The starting design was a nanobody modelled against an SRPBCC family protein from Bacillales.

Target sequence: MKELGVYRFEEIIEVPIKDLFDYLNKDEHVLKWNSMIVENIYEGSEDDIGEGSIVTTVQKIDKKVYSFEAELIEYKPPYRATMKTKTKEGTSITRYRLTPVGNSTKLEVEASLIPSNWFYKILVKLTGWASKYVFDEQYKNFVTYVYEQENSIDEASNKNPQKEYMNS

Starting binder: EVQLQESGGGLVQAGGSLRLSCAASGSISSIVVMGWYRQAPGKQREVVAVISDRGITYYVDSVKGRFTISRDNAKNTVYLQMNSLKPEDTAVYYCNVIKLSQGFIEEWGKGTLVTVSS

The predicted pose of the binder on its target:
Amino acid sequence: MKELGVYRFEEIIEVPIKDLFDYLNKDEHVLKWNSMIVENIYEGSEDDIGEGSIVTTVQKIDKKVYSFEAELIEYKPPYRATMKTKTKEGTSITRYRLTPVGNSTKLEVEASLIPSNWFYKILVKLTGWASKYVFDEQYKNFVTYVYEQENSIDEASNKNPQKEYMNS
Amino acid sequence: EVQLQESGGGLVQAGGSLRLSCAASGSISSIVVMGWYRQAPGKQREVVAVISDRGITYYVDSVKGRFTISRDNAKNTVYLQMNSLKPEDTAVYYCNVIKLSQGFIEEWGKGTLVTVSS
Repeated sequence: MKELGVYRFEEIIEVPIKDLFDYLNKDEHVLKWNSMIVENIYEGSEDDIGEGSIVTTVQKIDKKVYSFEAELIEYKPPYRATMKTKTKEGTSITRYRLTPVGNSTKLEVEASLIPSNWFYKILVKLTGWASKYVFDEQYKNFVTYVYEQENSIDEASNKNPQKEYMNS
Repeated sequence: EVQLQESGGGLVQAGGSLRLSCAASGSISSIVVMGWYRQAPGKQREVVAVISDRGITYYVDSVKGRFTISRDNAKNTVYLQMNSLKPEDTAVYYCNVIKLSQGFIEEWGKGTLVTVSS
């Protein structure tokens, strides 16, 4: 079936491209900003991933636990990553593209679905506006997380290493 | 999690009418589609009608013109008005809601039996 666009996001984020790519893709970050993901299970270690790698993503939604297999069909850090996930509704495809803009990074996200049948094709059409709000909230949470991490790094770099425990 | 409470099934003569109701409660804010499916004896469960949170509807061909789906968003309730019922409409009718996350998450009611006698 034909690939249908579901969502598009674009924003310039004031973080260098390598750092932003890590915030977006590494589990030490992903598991924090994406509250639905419980764990990701790799065929080896996370550090060994590349094009063709399959990651099992375990997610908790409304007290139920689901597992999905995501294939990394494009992986060109720090510029691009594409995940393909097979579900009952079809093949979900998420494409990340990162472009340097001075000391900042332009993030482009495209989400699409290849429906498994005509009924799921209709559901995509029926839910188009709602998909925007669901995905906007997810990437708002991501952007918020990124800036919270950057602020914590700045505060840690500026702190005096002497412990105040001596004063009490 | 969503709880679904179905009502309105029963026995009716061919040509008659029934109205099914399903009230959703619990984690309802992510519901984007509500609808009705049915399963006749020996057959797979099939979609009957769905309605989006904006009132856009879809019907399987065999019920077009006879069934009407509607939705009361204030009550989080979906209705199926079934007119000109045929023996072929005999089935267990299931309320269904679809929540949007990274995909479609479906929640199901327990079902209500509709029997159409000839």

Residues are numbered sequentially along each chain, without an antibody scheme. The binder's CDR2 and nearby framework lay against a largely hydrophobic helical stretch of the target, from W118 to W129. CDR3 reached across to the target's I61, K88 and E89, while binder K99 and E107 formed salt bridges with target D62 and K64.

All structures and binding outcomes here were computed, and none was tested by experiment. Each variant was built on and compared with the template, the best design up to that point.

## Variant 1: positions 56, 104 and 105

I56->S, F104->Y and I105->Y together were a probable improvement and became the template. In CDR3, the hydroxyl of Y104 added hydrogen bonds to target T127 and the L123 backbone. Y105 extended its predecessor's contact with target I61 to the aromatic Y66 and F68. In CDR2, S56 largely withdrew from target L126. No edit could be credited individually.

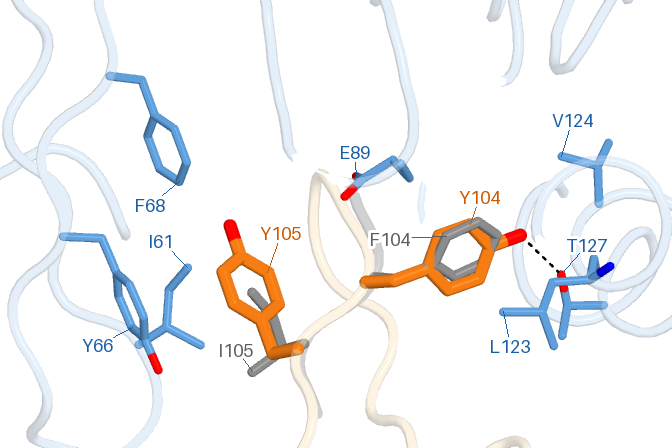
F104->Y and I105->Y, with old side chains gray, new ones orange and target residues blue, including I61, Y66, F68 and T127. The close-ups each come from a single predicted structure, whose polar contacts are dashed; the text follows the consensus of the predictions, so the two can differ.

## Variant 2: position 58

Following Y58->I, the complex showed improved predicted binding, and the edit was kept. The CDR2 tyrosine had rested on target W118 and I122; isoleucine reached F119 and L126 as well. A compact, branched hydrocarbon apparently fitted among these helix side chains better than a flat ring.

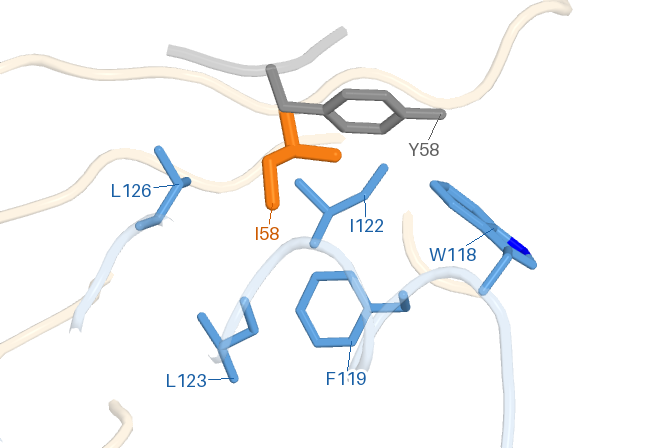
Y58->I beside target W118, F119, I122, L123 and L126.

## Variant 3: positions 56 and 104

S56->I with Y104->W was expected to lower affinity sharply. Either residue at 56 touched target L126. Tryptophan, however, lost the template tyrosine's hydrogen bonds to target K88, E89 and T127, suggesting that the larger ring sat poorly there.

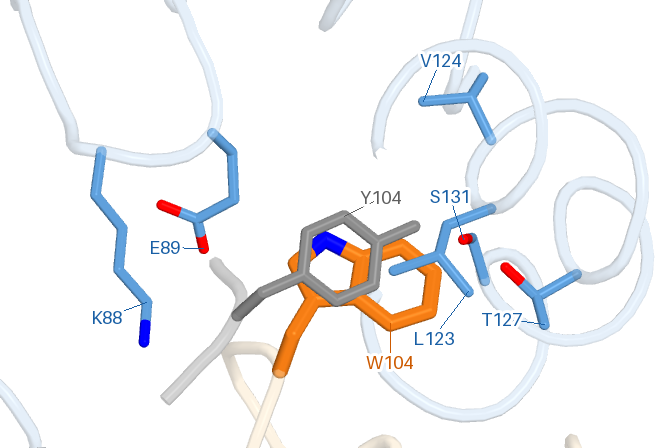
Y104->W near target K88, E89, L123 and T127.

## Variant 4: positions 59, 101 and 104

Y59->D, S101->T and Y104->H were strongly unfavorable for predicted binding. D59 gave up a marginal contact with target W118, while T101 settled against M36 and I61. Histidine retained hydrogen bonds to target E89 and T127 but lost the one to K88. Binder I58 also slipped off target W118 and F119, so the blame could not be localized.

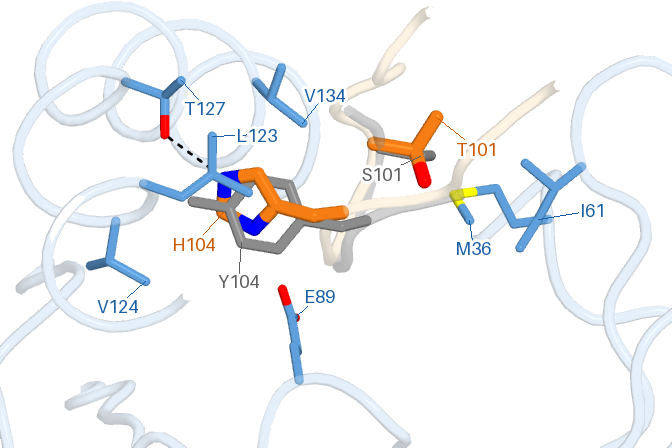
Y104->H and S101->T with target M36, I61, E89 and T127.

## Variant 5: position 98

For I98->F, the prediction was weaker binding than the template's. This CDR3 ring kept the contacts with target F119 and L123 and added Y120, but the backbone hydrogen bond from binder Y104 to target K88 disappeared. The extra bulk may have displaced neighboring residues.

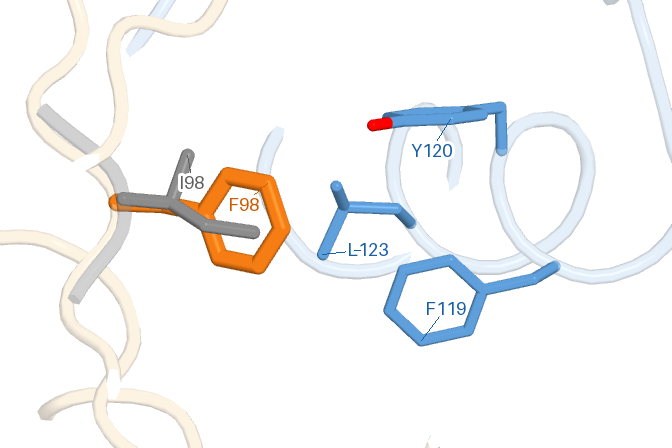
I98->F against target F119, Y120 and L123.

## Variant 6: positions 58 and 102

With I58->F and Q102->G in place, modelled binding fell. Like the original tyrosine, F58 met target W118 and I122 but missed F119 and L126. Glycine in CDR3 gave up glutamine's hydrogen bond to target Q138 and most of its contact with M36 and F135. Either loss could have mattered.

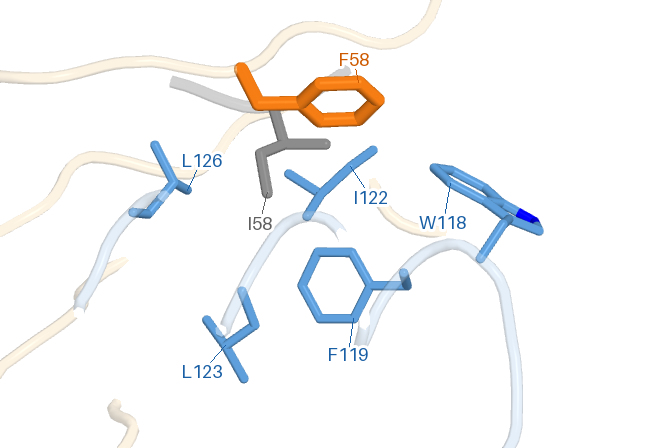
I58->F beside target W118, F119, I122 and L126.

## Variant 7: positions 27, 100 and 104

S27->F, L100->V and Y104->Q amounted to a probable impairment. F27 in CDR1 gained contact with target D62 and K63, and V100 added T127. Q104 still hydrogen-bonded to target T127 but lost the backbone bonds and the contacts with L123 and V124, hinting that polarity could not replace the ring.

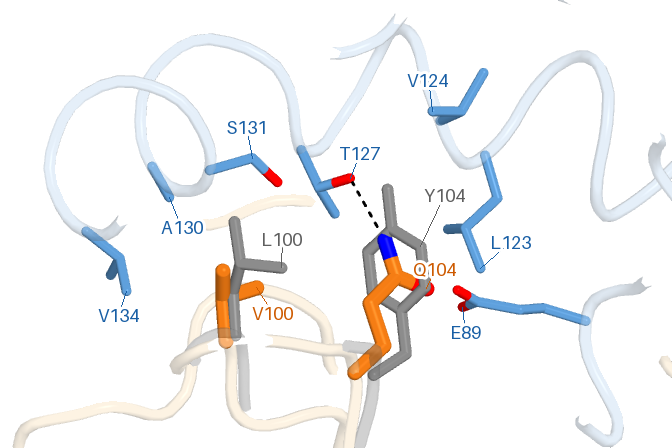
Y104->Q and L100->V near target E89, L123, T127, A130 and S131.

## Variant 8: positions 102 and 104

Following Q102->G and Y104->F, predicted binding was impaired. Phenylalanine preserved the ring contacts but, lacking a hydroxyl, could not hydrogen-bond to target T127. The backbone bond to K88 also went, and glycine again forfeited the bond to target Q138.

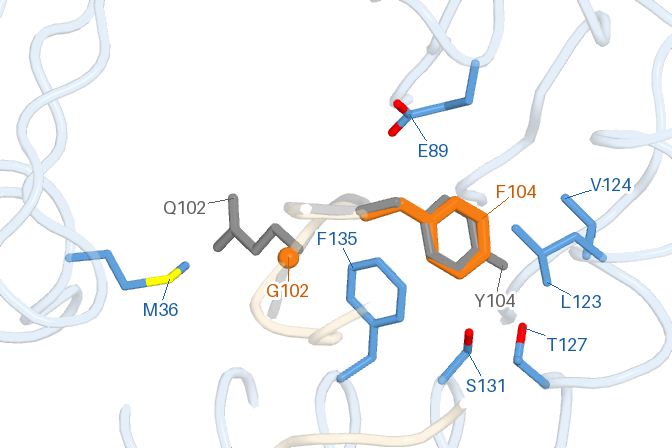
Y104->F and Q102->G with target M36, E89, T127 and F135.

## Variant 9: positions 56 and 104

S56->Q with Y104->F was expected to reduce affinity. Q56 touched target L126 as serine had. F104 reached target Y120 but again lacked the bonds to T127 and K88. This recurrence pointed toward tyrosine's hydroxyl being useful, although the reversion was never tested alone.

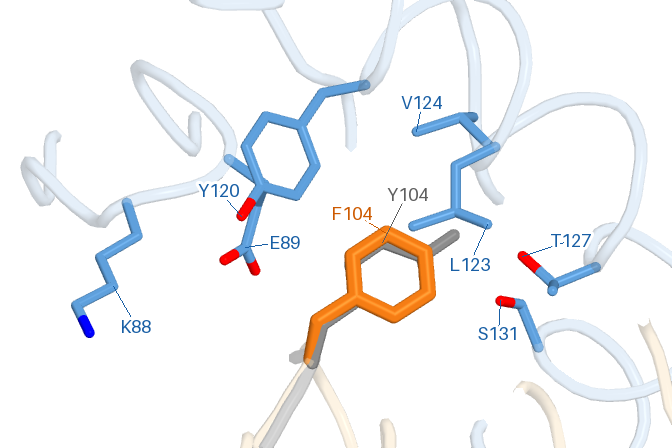
Y104->F among target K88, E89, Y120, L123 and T127.

## Variant 10: positions 56 and 59

S56->D and Y59->S were unfavorable for modelled binding. Their own contacts hardly changed, but D56 placed a charge against the hydrophobic target L126, possibly at a cost in desolvation. Elsewhere, binder V47 and I98 lost contact with target W118 and F119, respectively.

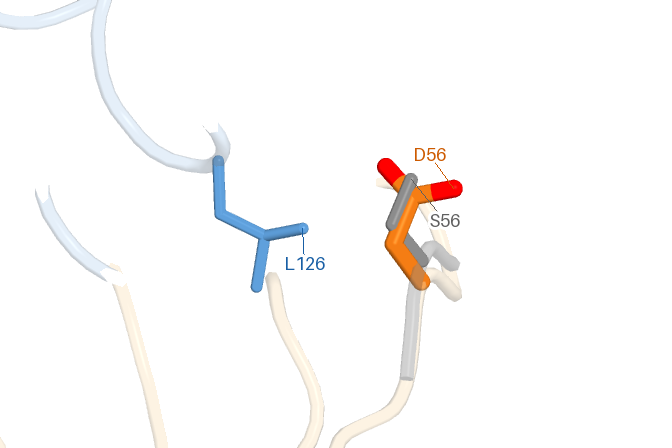
S56->D next to target L126.

## Variant 11: positions 98 and 107

For I98->F with E107->Y, the computed verdict was weakened binding. F98 again reached target Y120. Y107, in CDR3, traded a salt bridge with target K64 for simple contact and a hydrogen bond to D62. Since F98 had already fared worse alone, the cost of that trade remained uncertain.

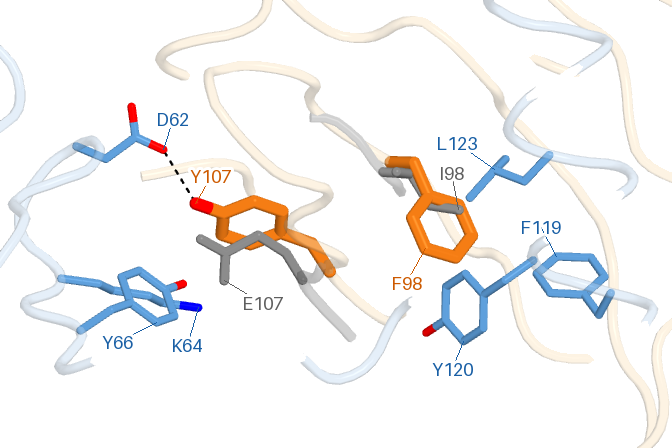
I98->F and E107->Y with target D62, K64, F119 and Y120.

## Variant 12: position 104

With Y104->E in place, predicted binding fell steeply, and the binder could no longer be placed reliably. Tyrosine had lain between target E89 and the nonpolar L123 and V124. A carboxylate there would plausibly face both charge repulsion and poor solvation.

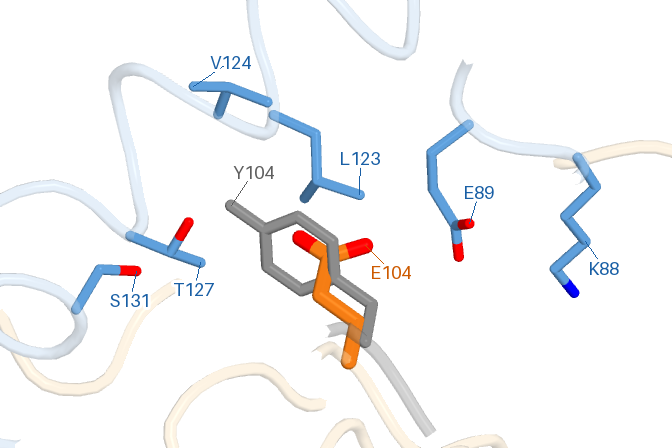
Y104->E with target K88, E89, L123, V124 and T127.

## Variant 13: positions 53 and 101

D53->T with S101->R was a probable improvement, and both were carried forward. T53 in CDR2 brushed target W129, where the template's aspartate had held no steady contact. R101 in CDR3 lay against target M36, which serine had only grazed. Both edits made the binder more positive, perhaps suiting a site that included target D62, but no new salt bridge appeared.

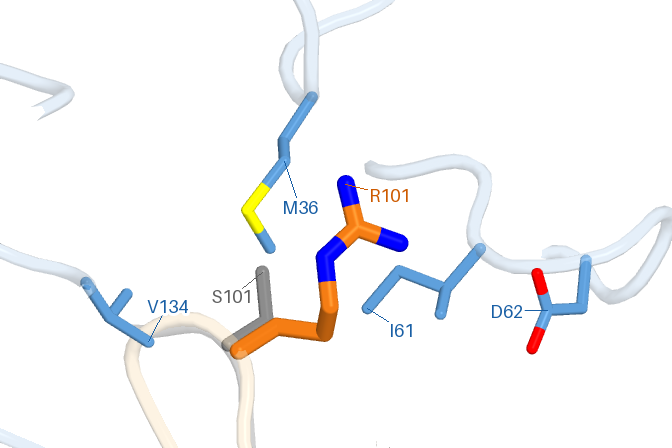
S101->R near target M36, I61, D62 and V134.

## Variant 14: positions 50 and 100

Following V50->D and L100->Y, predicted binding was severely impaired, with no dependable placement of the binder. V50 in CDR2 had covered target F119, and L100 in CDR3 had rested on A130 and S131. Burying a charge against phenylalanine was a plausible cause, though the tyrosine could also have contributed.

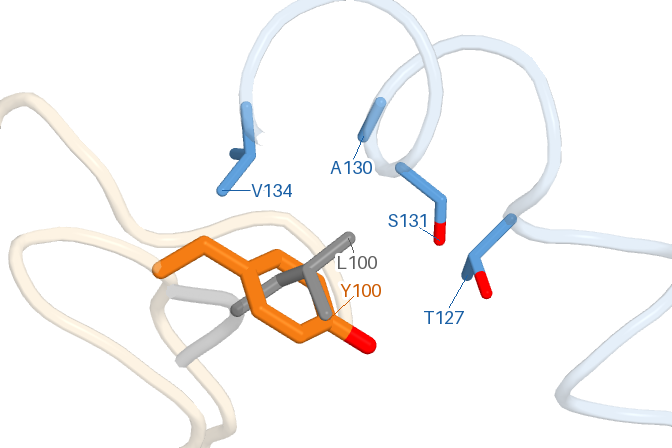
L100->Y, overlaid on the earlier design's pose, with target T127, A130, S131 and V134.

## Variant 15: positions 52 and 100

S52->D with L100->F was expected to leave affinity about the same, and the template was retained. D52 in CDR2 moved closer to target L126, while F100 added V134 and F135 to leucine's contacts. There was apparently room for a ring, but the pair brought no net benefit.

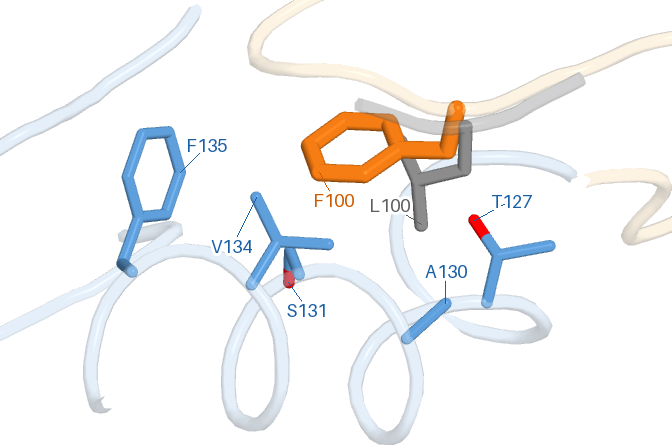
L100->F against target A130, S131, V134 and F135.

## Variant 16: positions 50 and 56

V50->I and S56->L were unfavorable for predicted binding. I50 shifted from target F119 to L126, which L56 also touched, and binder V47 lost both W118 and F119. The larger side chains may have pushed this face of the binder out of register with the helix.

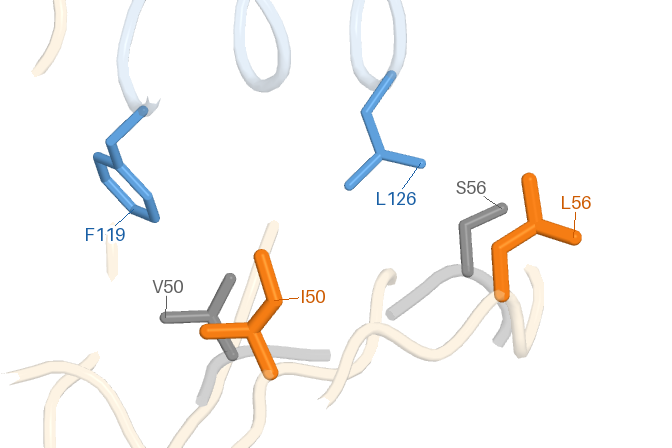
V50->I and S56->L beside target F119 and L126.

## Variant 17: positions 103 and 106

For G103->H with E106->D, the prediction was improved binding, and this pair of CDR3 edits entered the template. Glycine had only skimmed target E89, whereas histidine lay against F68 and T87. The shorter D106 gave up a hydrogen bond to target Y120 and formed a salt bridge with K88. Either change could have supplied the gain.

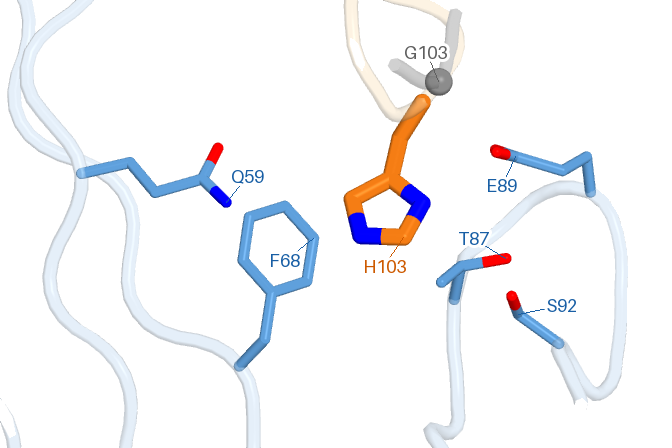
G103->H near target Q59, F68, T87 and E89.

## Variant 18: positions 56 and 101

With S56->T and R101->E in place, modelled binding dropped sharply, and no trustworthy pose emerged. In the template, S56 had touched target L126, and R101 had lain along M36 and I61. Reversing a charge near target D62 seemed the likelier cause, although the edits were not separated.

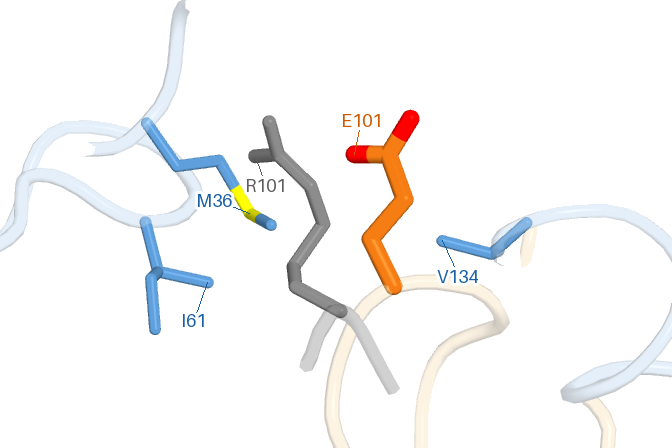
R101->E with target M36, I61 and V134.

## What the predictions favored

The best design was variant 17, with a confidently modelled interface and far better predicted binding than the start.

Final binder: EVQLQESGGGLVQAGGSLRLSCAASGSISSIVVMGWYRQAPGKQREVVAVISTRGSTIYVDSVKGRFTISRDNAKNTVYLQMNSLKPEDTAVYYCNVIKLRQHYYDEWGKGTLVTVSS

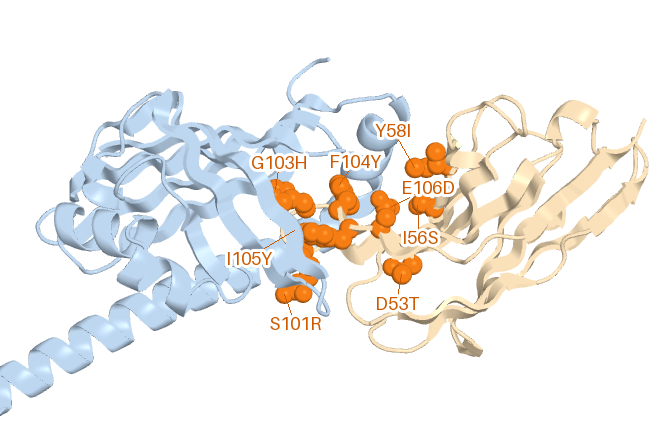
The final complex, with the target pale blue, the binder pale orange and side chains that differ from the start shown as orange spheres.

Against the target's helical face from W118 to L126, the predictions favored compact aliphatic side chains at binder positions 47, 50, 58 and 98. Isoleucine at 58 was the one gain isolated by a single edit. Serine was preferred at 56, although its replacements always came with other changes.

In CDR3, they favored tyrosine at 104, combining a ring against target L123, a hydroxyl for T127 and backbone bonds to K88 and E89. The best design also set Y105 and H103 against the target's patch around F68, and R101 along M36 and I61. Binder K99, D106 and E107 complemented target D62, K88 and K64, respectively.

The clearest changes to avoid were glutamate at 104 and phenylalanine at 98. Evidence from combined edits also argued against other replacements of Y104, acids at 50 or 101, glycine at 102 and a return to a ring at 58.